Engineer: The target is an archaeal PaREP1/PaREP8 family protein from Pyrobaculum.

Target sequence: MTTHGFVRAGDVLRAAAIAQSRGGEVDFWTLYRLWGTYAVAVLEAAQLWGVLKWAREDDPKARVAYRLAPRGAALLRSAEIRCSVDAYALRGRIRLLTPFGALEVPLDPGHLLSAAYKLAEGCGASPRELYAEVKAVAERAAKAARGLEKWLLG

Starting minibinder: QSSSSSSSFMSDSEKVEMFKDFLKMIEILLKKIKKNKGGSDDDNERALRIIKQLVRILISFINQ

The predicted pose of the binder on its target:
């Protein structure tokens, strides 16, 4: 079943969490710096699902920003996003999505290990266990990025 | 003083990179819709929504 799988539900929740942390609104530029053009796909899904709403859509001169909708706030209340890591891959690079922001790392063991150590320091967690999780999400992200590319080109 | 914390200050290379990414994605999506003429409505509707969003972002960015 084609589930639109190149946009992960966790990424939609992450966008909502960022909006919440910024007083309920996040501008496009903030998300673009995290995800590049993938941010556009995330925001399309977020709006379709009623998690975020385009603020001031009727004013083409306004800065493009997205407001957290009540459904998005409710979903965040039930979600666990503490010391979690997720990833997105684009053009041979991994964007690790952490509670402290995004890190762009090359896909190789040395950079992934260094990123795991930084995340472990911020979370107070074991670097060894976190490295295994970082590696797992990075490998899944690389696979998902190939899926996005195939969908775009197919 | 760093470009990392300011949304109103973009380097020329960041602007060019974004425009290239957006235009390439729009071109690919338009070709995808043309290939699927009379095909899957779900993929075409999704592609159209993404194109519309990309265009609106570009217009907003140009107006700033």

Analyst: Every structure and outcome here is a computed prediction, not a laboratory measurement.

Engineer: Does Ser7→Phe/Ser60→Asp in the binder hurt predicted binding?

Analyst: No, it helps, and this candidate becomes the parent sequence. Loop residue Ser7 has no stable partner, whereas Phe7 rests against target Trp29. In helix 2, Ser60 hydrogen-bonds to the backbone of target Ala62; Asp60 instead hydrogen-bonds to Trp29 and forms a salt bridge with target Arg63. Aromatic packing and charge pairing both look useful, but the edits arrive together and the binder repositions, so neither gets sole credit.

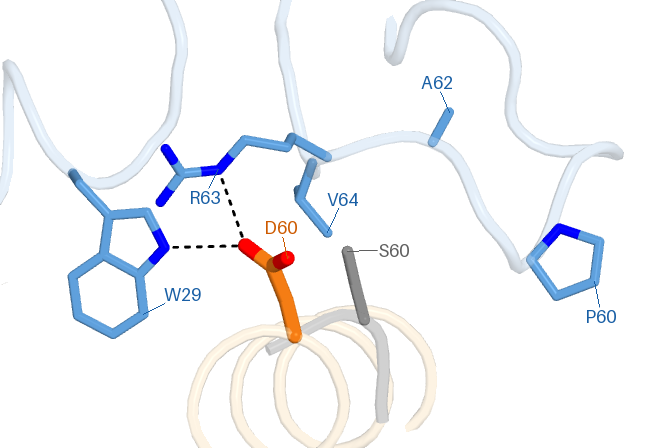
Ser60→Asp near target Trp29, Ala62 and Arg63, with the old side chain gray, the new one orange and target residues blue. Here and below, any dashes link polar atoms that lie close in one sampled model; a bond that most other predictions lack is treated as absent in the text.

Engineer: Is the modelled effect of Gln53→Tyr/Arg56→Lys on affinity positive, negative, or null?

Analyst: Strongly negative, with no reliable placement for the binder. Both positions are in helix 2. In the parent sequence, Gln53 hydrogen-bonds to target Gln47 and Tyr66 and touches Trp54, while Arg56 lies against target Trp54 and Pro60 and hydrogen-bonds to the Glu57 backbone. Either edit could disturb that network.

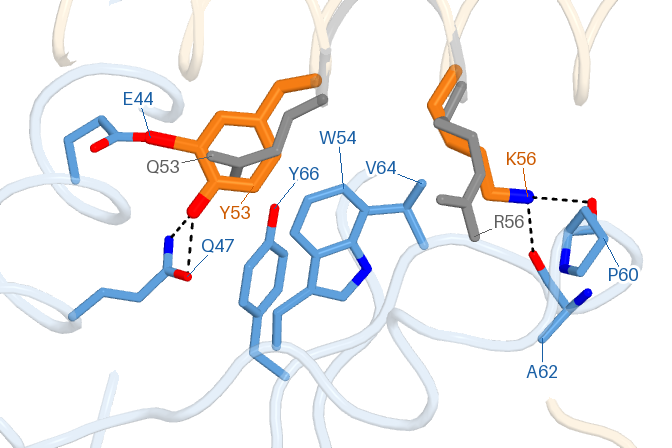
Gln53→Tyr/Arg56→Lys beside target Gln47, Trp54, Pro60 and Tyr66.

Engineer: Would ordering Phe9→Leu/Arg46→Phe give me a better binder than I have now?

Analyst: No, a much worse one is predicted, and its position on the target is uncertain. The parent's loop residue Phe9 sits against target Tyr32 and Arg33, and Arg46 in helix 2 touches target Leu48. Removing an aromatic ring and a positive charge at once leaves the cause open.

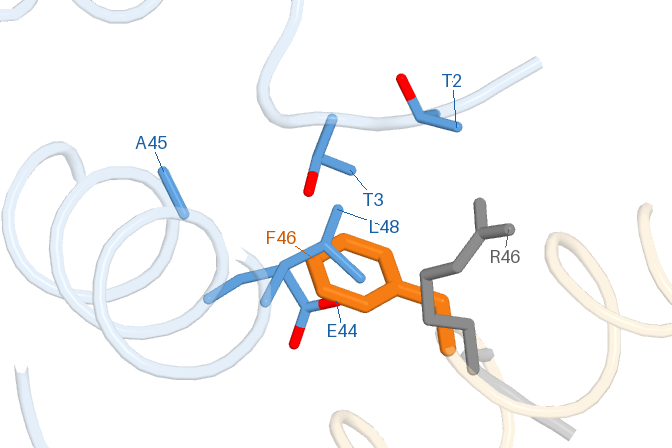
Arg46→Phe laid onto the parent's pose, near target Glu44, Ala45 and Leu48.

Engineer: What does Phe9→Leu/Met25→Lys do to binding?

Analyst: It weakens predicted binding. Leu9 keeps neither of the phenylalanine's contacts with target Tyr32 and Arg33. In helix 1, Lys25 touches target Thr37 and Val40 just as methionine does, presumably through its long carbon chain. The lost ring is the more visible change, although binder Lys52 also loses its salt bridge to target Glu57.

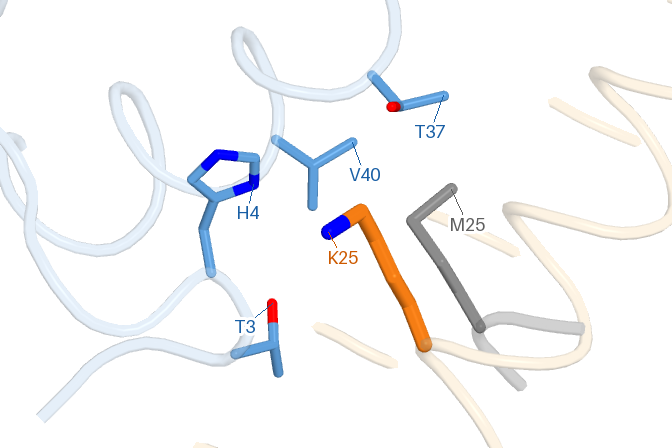
Met25→Lys beside target Thr37 and Val40.

Engineer: Is the Gln53→Tyr variant predicted to bind the target more strongly?

Analyst: No, it appears to bind far more weakly, with no dependable pose. This edit alone is therefore enough to account for the earlier result with Lys56. A rigid tyrosine ring may fit poorly where flexible glutamine reaches target Gln47, Trp54 and Tyr66.

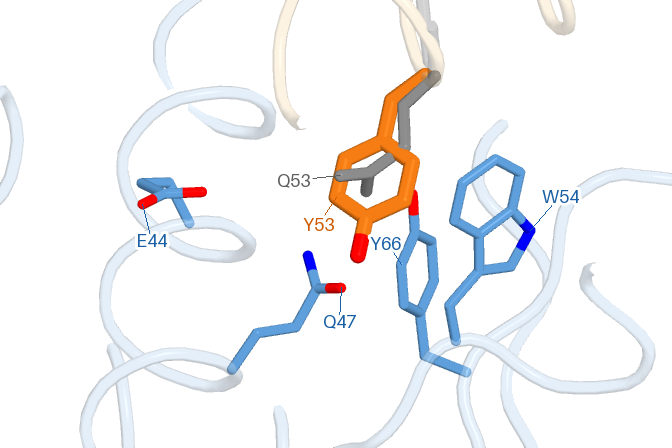
Gln53→Tyr laid onto the parent's pose, among target Glu44, Gln47, Trp54 and Tyr66.

Engineer: Does Arg46→Ile/Gln53→Val hurt binding?

Analyst: Yes, it is predicted to hurt badly, and the model cannot settle on a complex. Two long polar side chains in helix 2 become shorter, branched ones that are less favorable in a helix. They may fall short of target Leu48 and the Gln47, Trp54 and Tyr66 patch, but their effects cannot be separated.

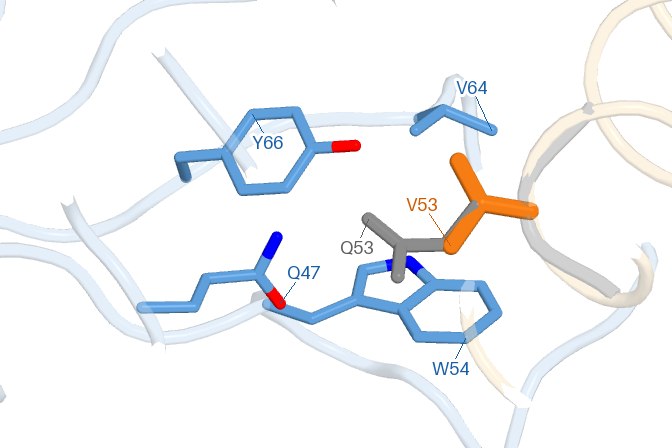
Gln53→Val laid onto the parent's pose, near target Gln47, Trp54 and Tyr66.

Engineer: Which way does Phe22→Ile/Lys52→Phe move computed affinity?

Analyst: Downward. Phe22 in helix 1 spans target Phe28 and Tyr32, but isoleucine reaches only Phe28. In helix 2, Phe52 keeps the lysine's contact with target Trp54 but cannot form its salt bridge to Glu57. The binder also shifts, and either loss could contribute.

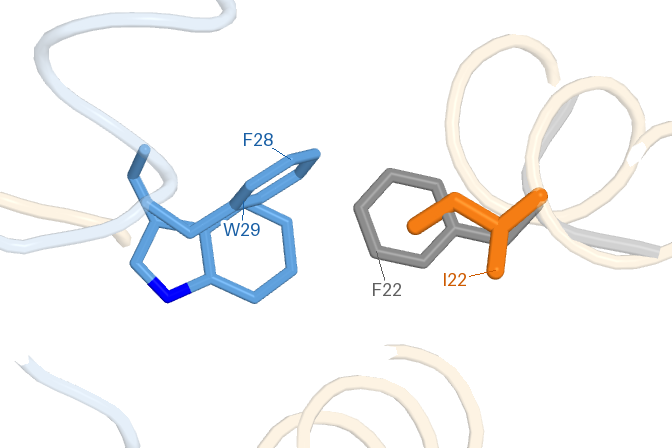
Phe22→Ile near target Phe28 and Trp29, with the old binder laid onto the new pose.

Engineer: Would Gln53→Tyr/Asp60→Glu be a better binder to order?

Analyst: No, it is predicted to be far worse, without a trustworthy pose. Glutamate preserves the charge that Asp60 offers target Arg63, on a longer side chain. Since Tyr53 is so damaging alone, this shows only that Glu60 does not rescue it.

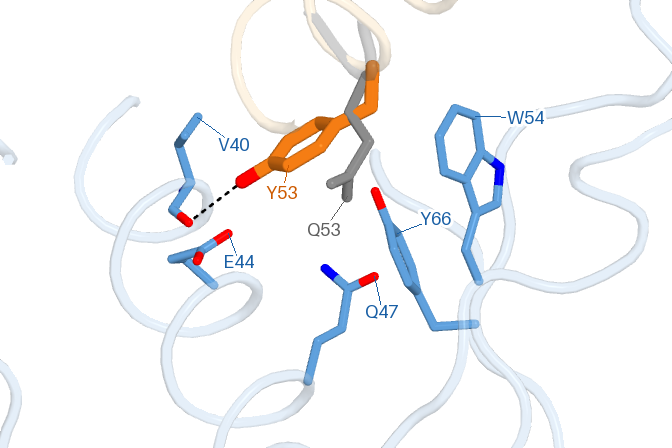
Gln53→Tyr near target Val40, Gln47, Trp54 and Tyr66.

Engineer: What happens to binding with Phe7→Tyr/Arg49→Met?

Analyst: It weakens in the prediction. Tyr7 stays against target Trp29 and adds a hydrogen bond to it, but binder Asp60 and Phe61 lose interactions with that same tryptophan. In helix 2, Met49 trades the arginine's hydrogen bond to target Gln47 and salt bridge to Glu57 for packing against Trp54 and Glu57. The new contacts apparently fail to repay the losses.

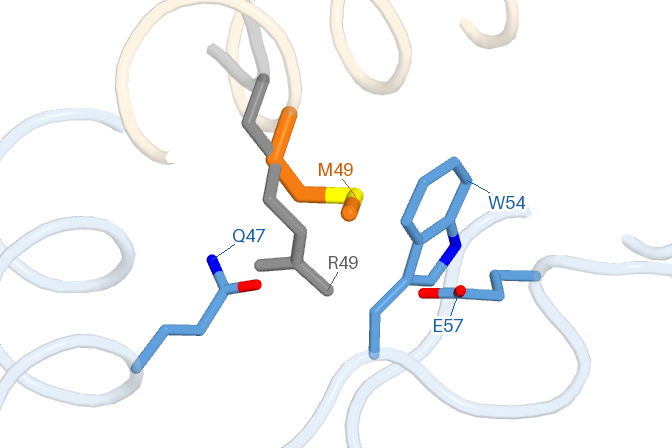
Arg49→Met beside target Gln47, Trp54 and Glu57.

Engineer: Is Phe9→Leu alone predicted to bind more strongly?

Analyst: No, it appears to bind much more weakly. Leucine again finds no lasting contact, suggesting that target Tyr32 and Arg33 call for a broad aromatic face and that hydrophobicity is not enough. The contacts do not explain why the version with Lys25 suffers less.

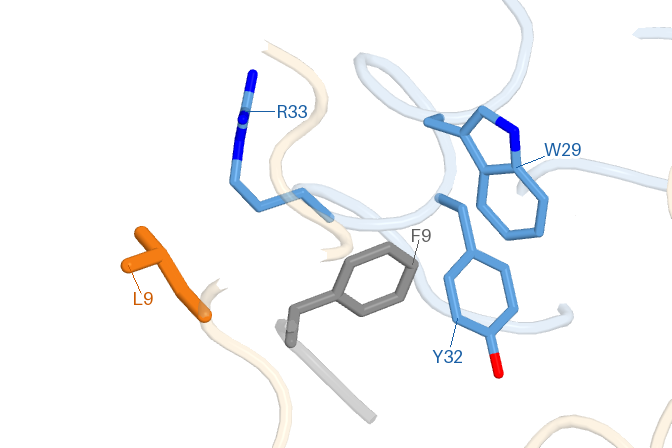
Phe9→Leu near target Trp29, Tyr32 and Arg33.

Engineer: Does Arg56→Leu hurt binding?

Analyst: No, predicted binding is essentially unchanged, and the parent sequence stays. Leucine still touches target Trp54 but gives up Pro60 and the hydrogen bond to the Glu57 backbone. As the binder shifts, its Arg49 loses polar contacts, while its Gln53 and Asp60 gain packing on target Tyr66 and Val64, respectively. These may balance out, and the charge at 56 seems dispensable.

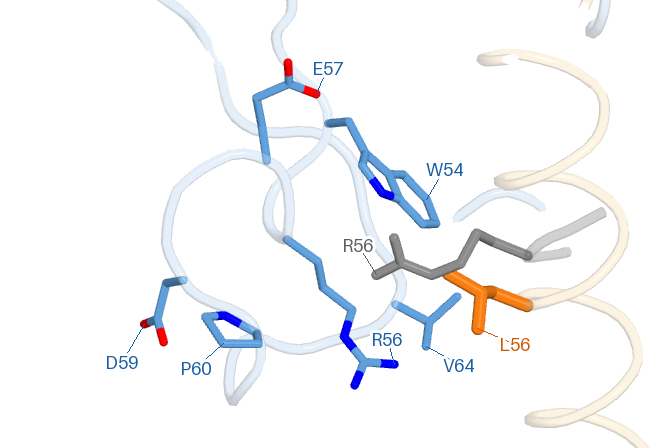
Arg56→Leu beside target Trp54, Glu57 and Pro60.

Engineer: Is the predicted effect of Met10→Phe positive, negative, or null?

Analyst: Positive, so it joins the parent sequence. Met10, in the loop before helix 1, only grazes target Trp29 and Tyr32, whereas phenylalanine settles against Tyr32 and Arg33. A flat ring probably suits both the tyrosine and the arginine's planar end. The binder also readjusts, bringing its Ser6 and Phe22 against Trp29.

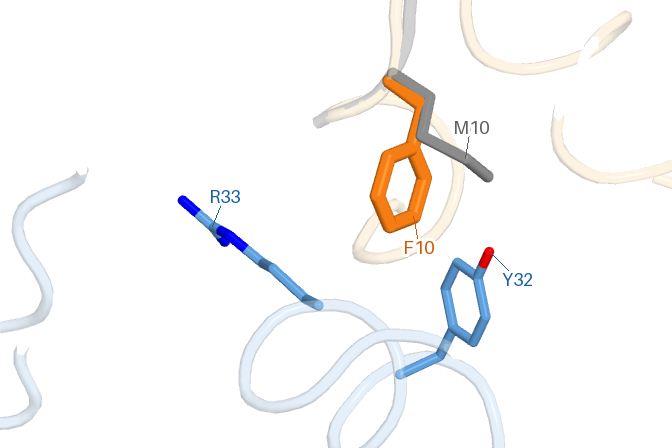
Met10→Phe near target Tyr32 and Arg33, with the old binder laid onto the new pose.

Engineer: Would ordering Lys52→Asn/Gln64→Trp get me a better binder?

Analyst: No, a far worse one by prediction, with no convincing bound arrangement. Short, neutral asparagine cannot reproduce the salt bridge from Lys52 to target Glu57 and may miss Trp54. The binder's terminal Gln64 only brushes target Trp29 and Arg63, and tryptophan adds considerable bulk there. Either edit could be responsible.

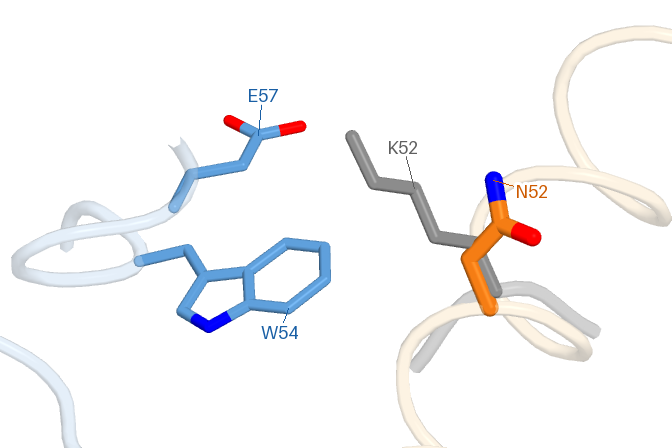
Lys52→Asn beside target Trp54 and Glu57.

Engineer: What does Asp60→Phe do to binding?

Analyst: It sharply weakens modelled binding. Phenylalanine touches the same target residues, Trp29, Arg63 and Val64, but cannot make the aspartate's hydrogen bonds to Trp29 and the Val64 backbone. Packing elsewhere shows both gains and losses. I infer that this site needs a small polar partner more than extra hydrophobic surface.

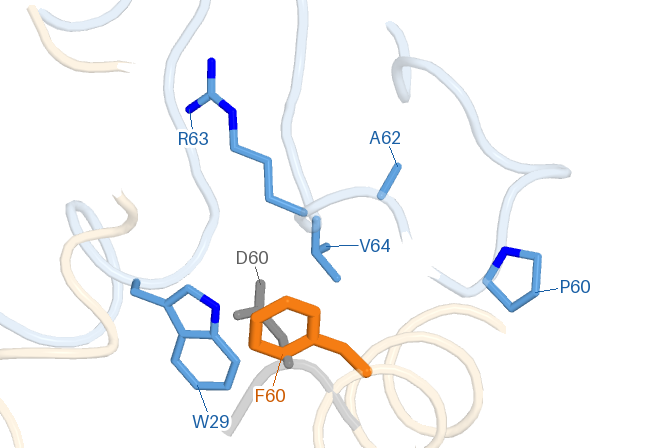
Asp60→Phe among target Trp29, Arg63 and Val64.

Engineer: Is the Glu27→Lys/Gln53→Leu variant predicted to bind more strongly?

Analyst: Yes, it appears to, and both edits carry forward. Position 27 in helix 1 has no stable target contact before or after. Leu53 gives up the glutamine's hydrogen bonds and nestles against target Val40, Trp54 and Tyr66, while binder Arg46 and Arg49 gain contacts with target Phe6 and Glu44, respectively. Leucine may fill this patch without tyrosine's bulk, though the charge reversal at 27 could also contribute.

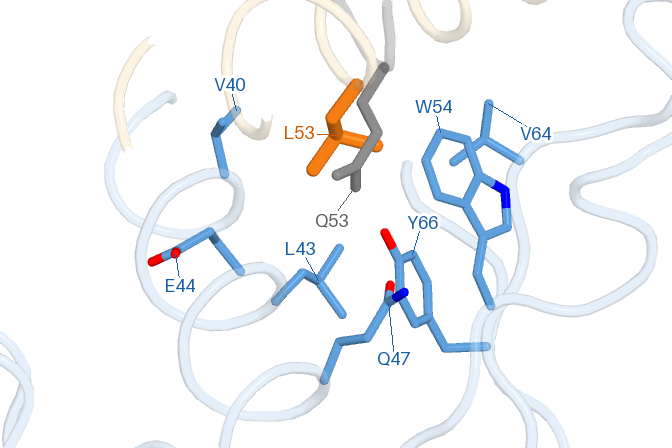
Gln53→Leu among target Val40, Trp54 and Tyr66.

Engineer: Does Phe22→Lys hurt binding?

Analyst: Yes, severely in the prediction, which no longer places the binder reliably. Phe22 now sits in an aromatic cluster of target Phe28, Trp29 and Tyr32. Lysine removes the ring and would probably bury an unpaired charge there.

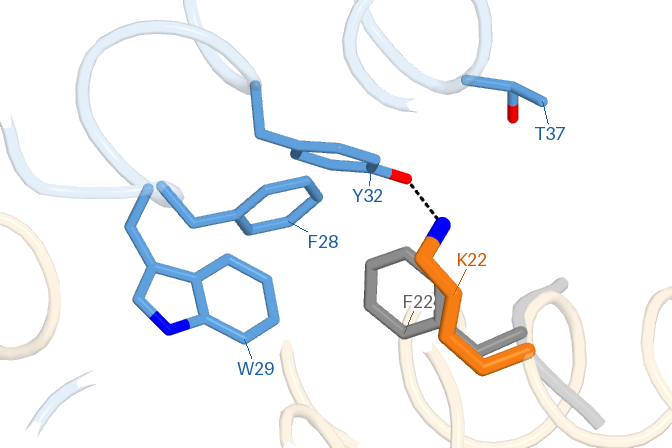
Phe22→Lys near target Phe28, Trp29 and Tyr32.

Engineer: And the effect of Phe7→Tyr/Ala47→Arg on computed affinity?

Analyst: Strongly negative. Tyr7 keeps the contact with target Trp29. Ala47 in helix 2 lightly touches target Trp151, while arginine finds no steady partner. Nearby, binder Arg46, Arg49 and Leu53 lose their packing on target Phe6, Glu44 and Val40, respectively. Arg47 may unsettle this helix, but Tyr7 also appears in an earlier weaker candidate and cannot be cleared.

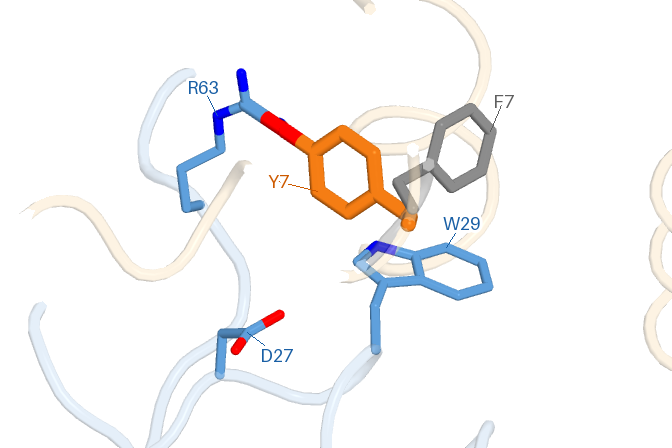
Phe7→Tyr near target Asp27, Trp29 and Arg63.

Engineer: Which design comes out best overall?

Analyst: The one carrying Ser7→Phe/Met10→Phe/Glu27→Lys/Gln53→Leu/Ser60→Asp. It is predicted to bind far better than the starting design, with a confidently modelled interface.

Final sequence: QSSSSSFSFFSDSEKVEMFKDFLKMIKILLKKIKKNKGGSDDDNERALRIIKLLVRILIDFINQ

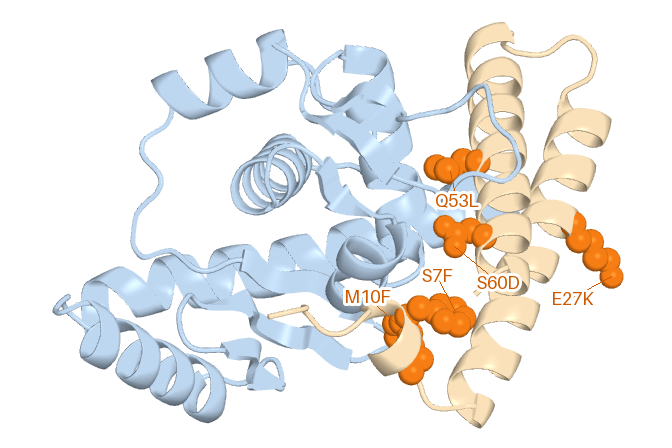
The final complex, with the target pale blue, the binder pale orange and the side chains that differ from the start as orange spheres.

Engineer: What does this target want from a binder?

Analyst: The predictions favor aromatic rings against target Phe28, Trp29, Tyr32 and Arg33, supplied by binder Phe7, Phe9, Phe10 and Phe22; single edits support the last three. They favor a small hydrogen-bonding residue such as aspartate at binder position 60, beside target Trp29 and Arg63. Leucine suits position 53, against target Val40, Trp54 and Tyr66, although it is only tested alongside Lys27.

In the final model, binder Arg46 and Arg49 pair with target Glu44, and Lys52 with Glu57. Keeping those charges looks prudent, though none is changed alone, while position 56 tolerates leucine. Binder Ile28 and Leu29 add hydrophobic packing along target Trp151 to Leu153, but go untested.

The clearest things to avoid, by these predictions, are leucine at 9, lysine at 22, tyrosine at 53 and phenylalanine at 60.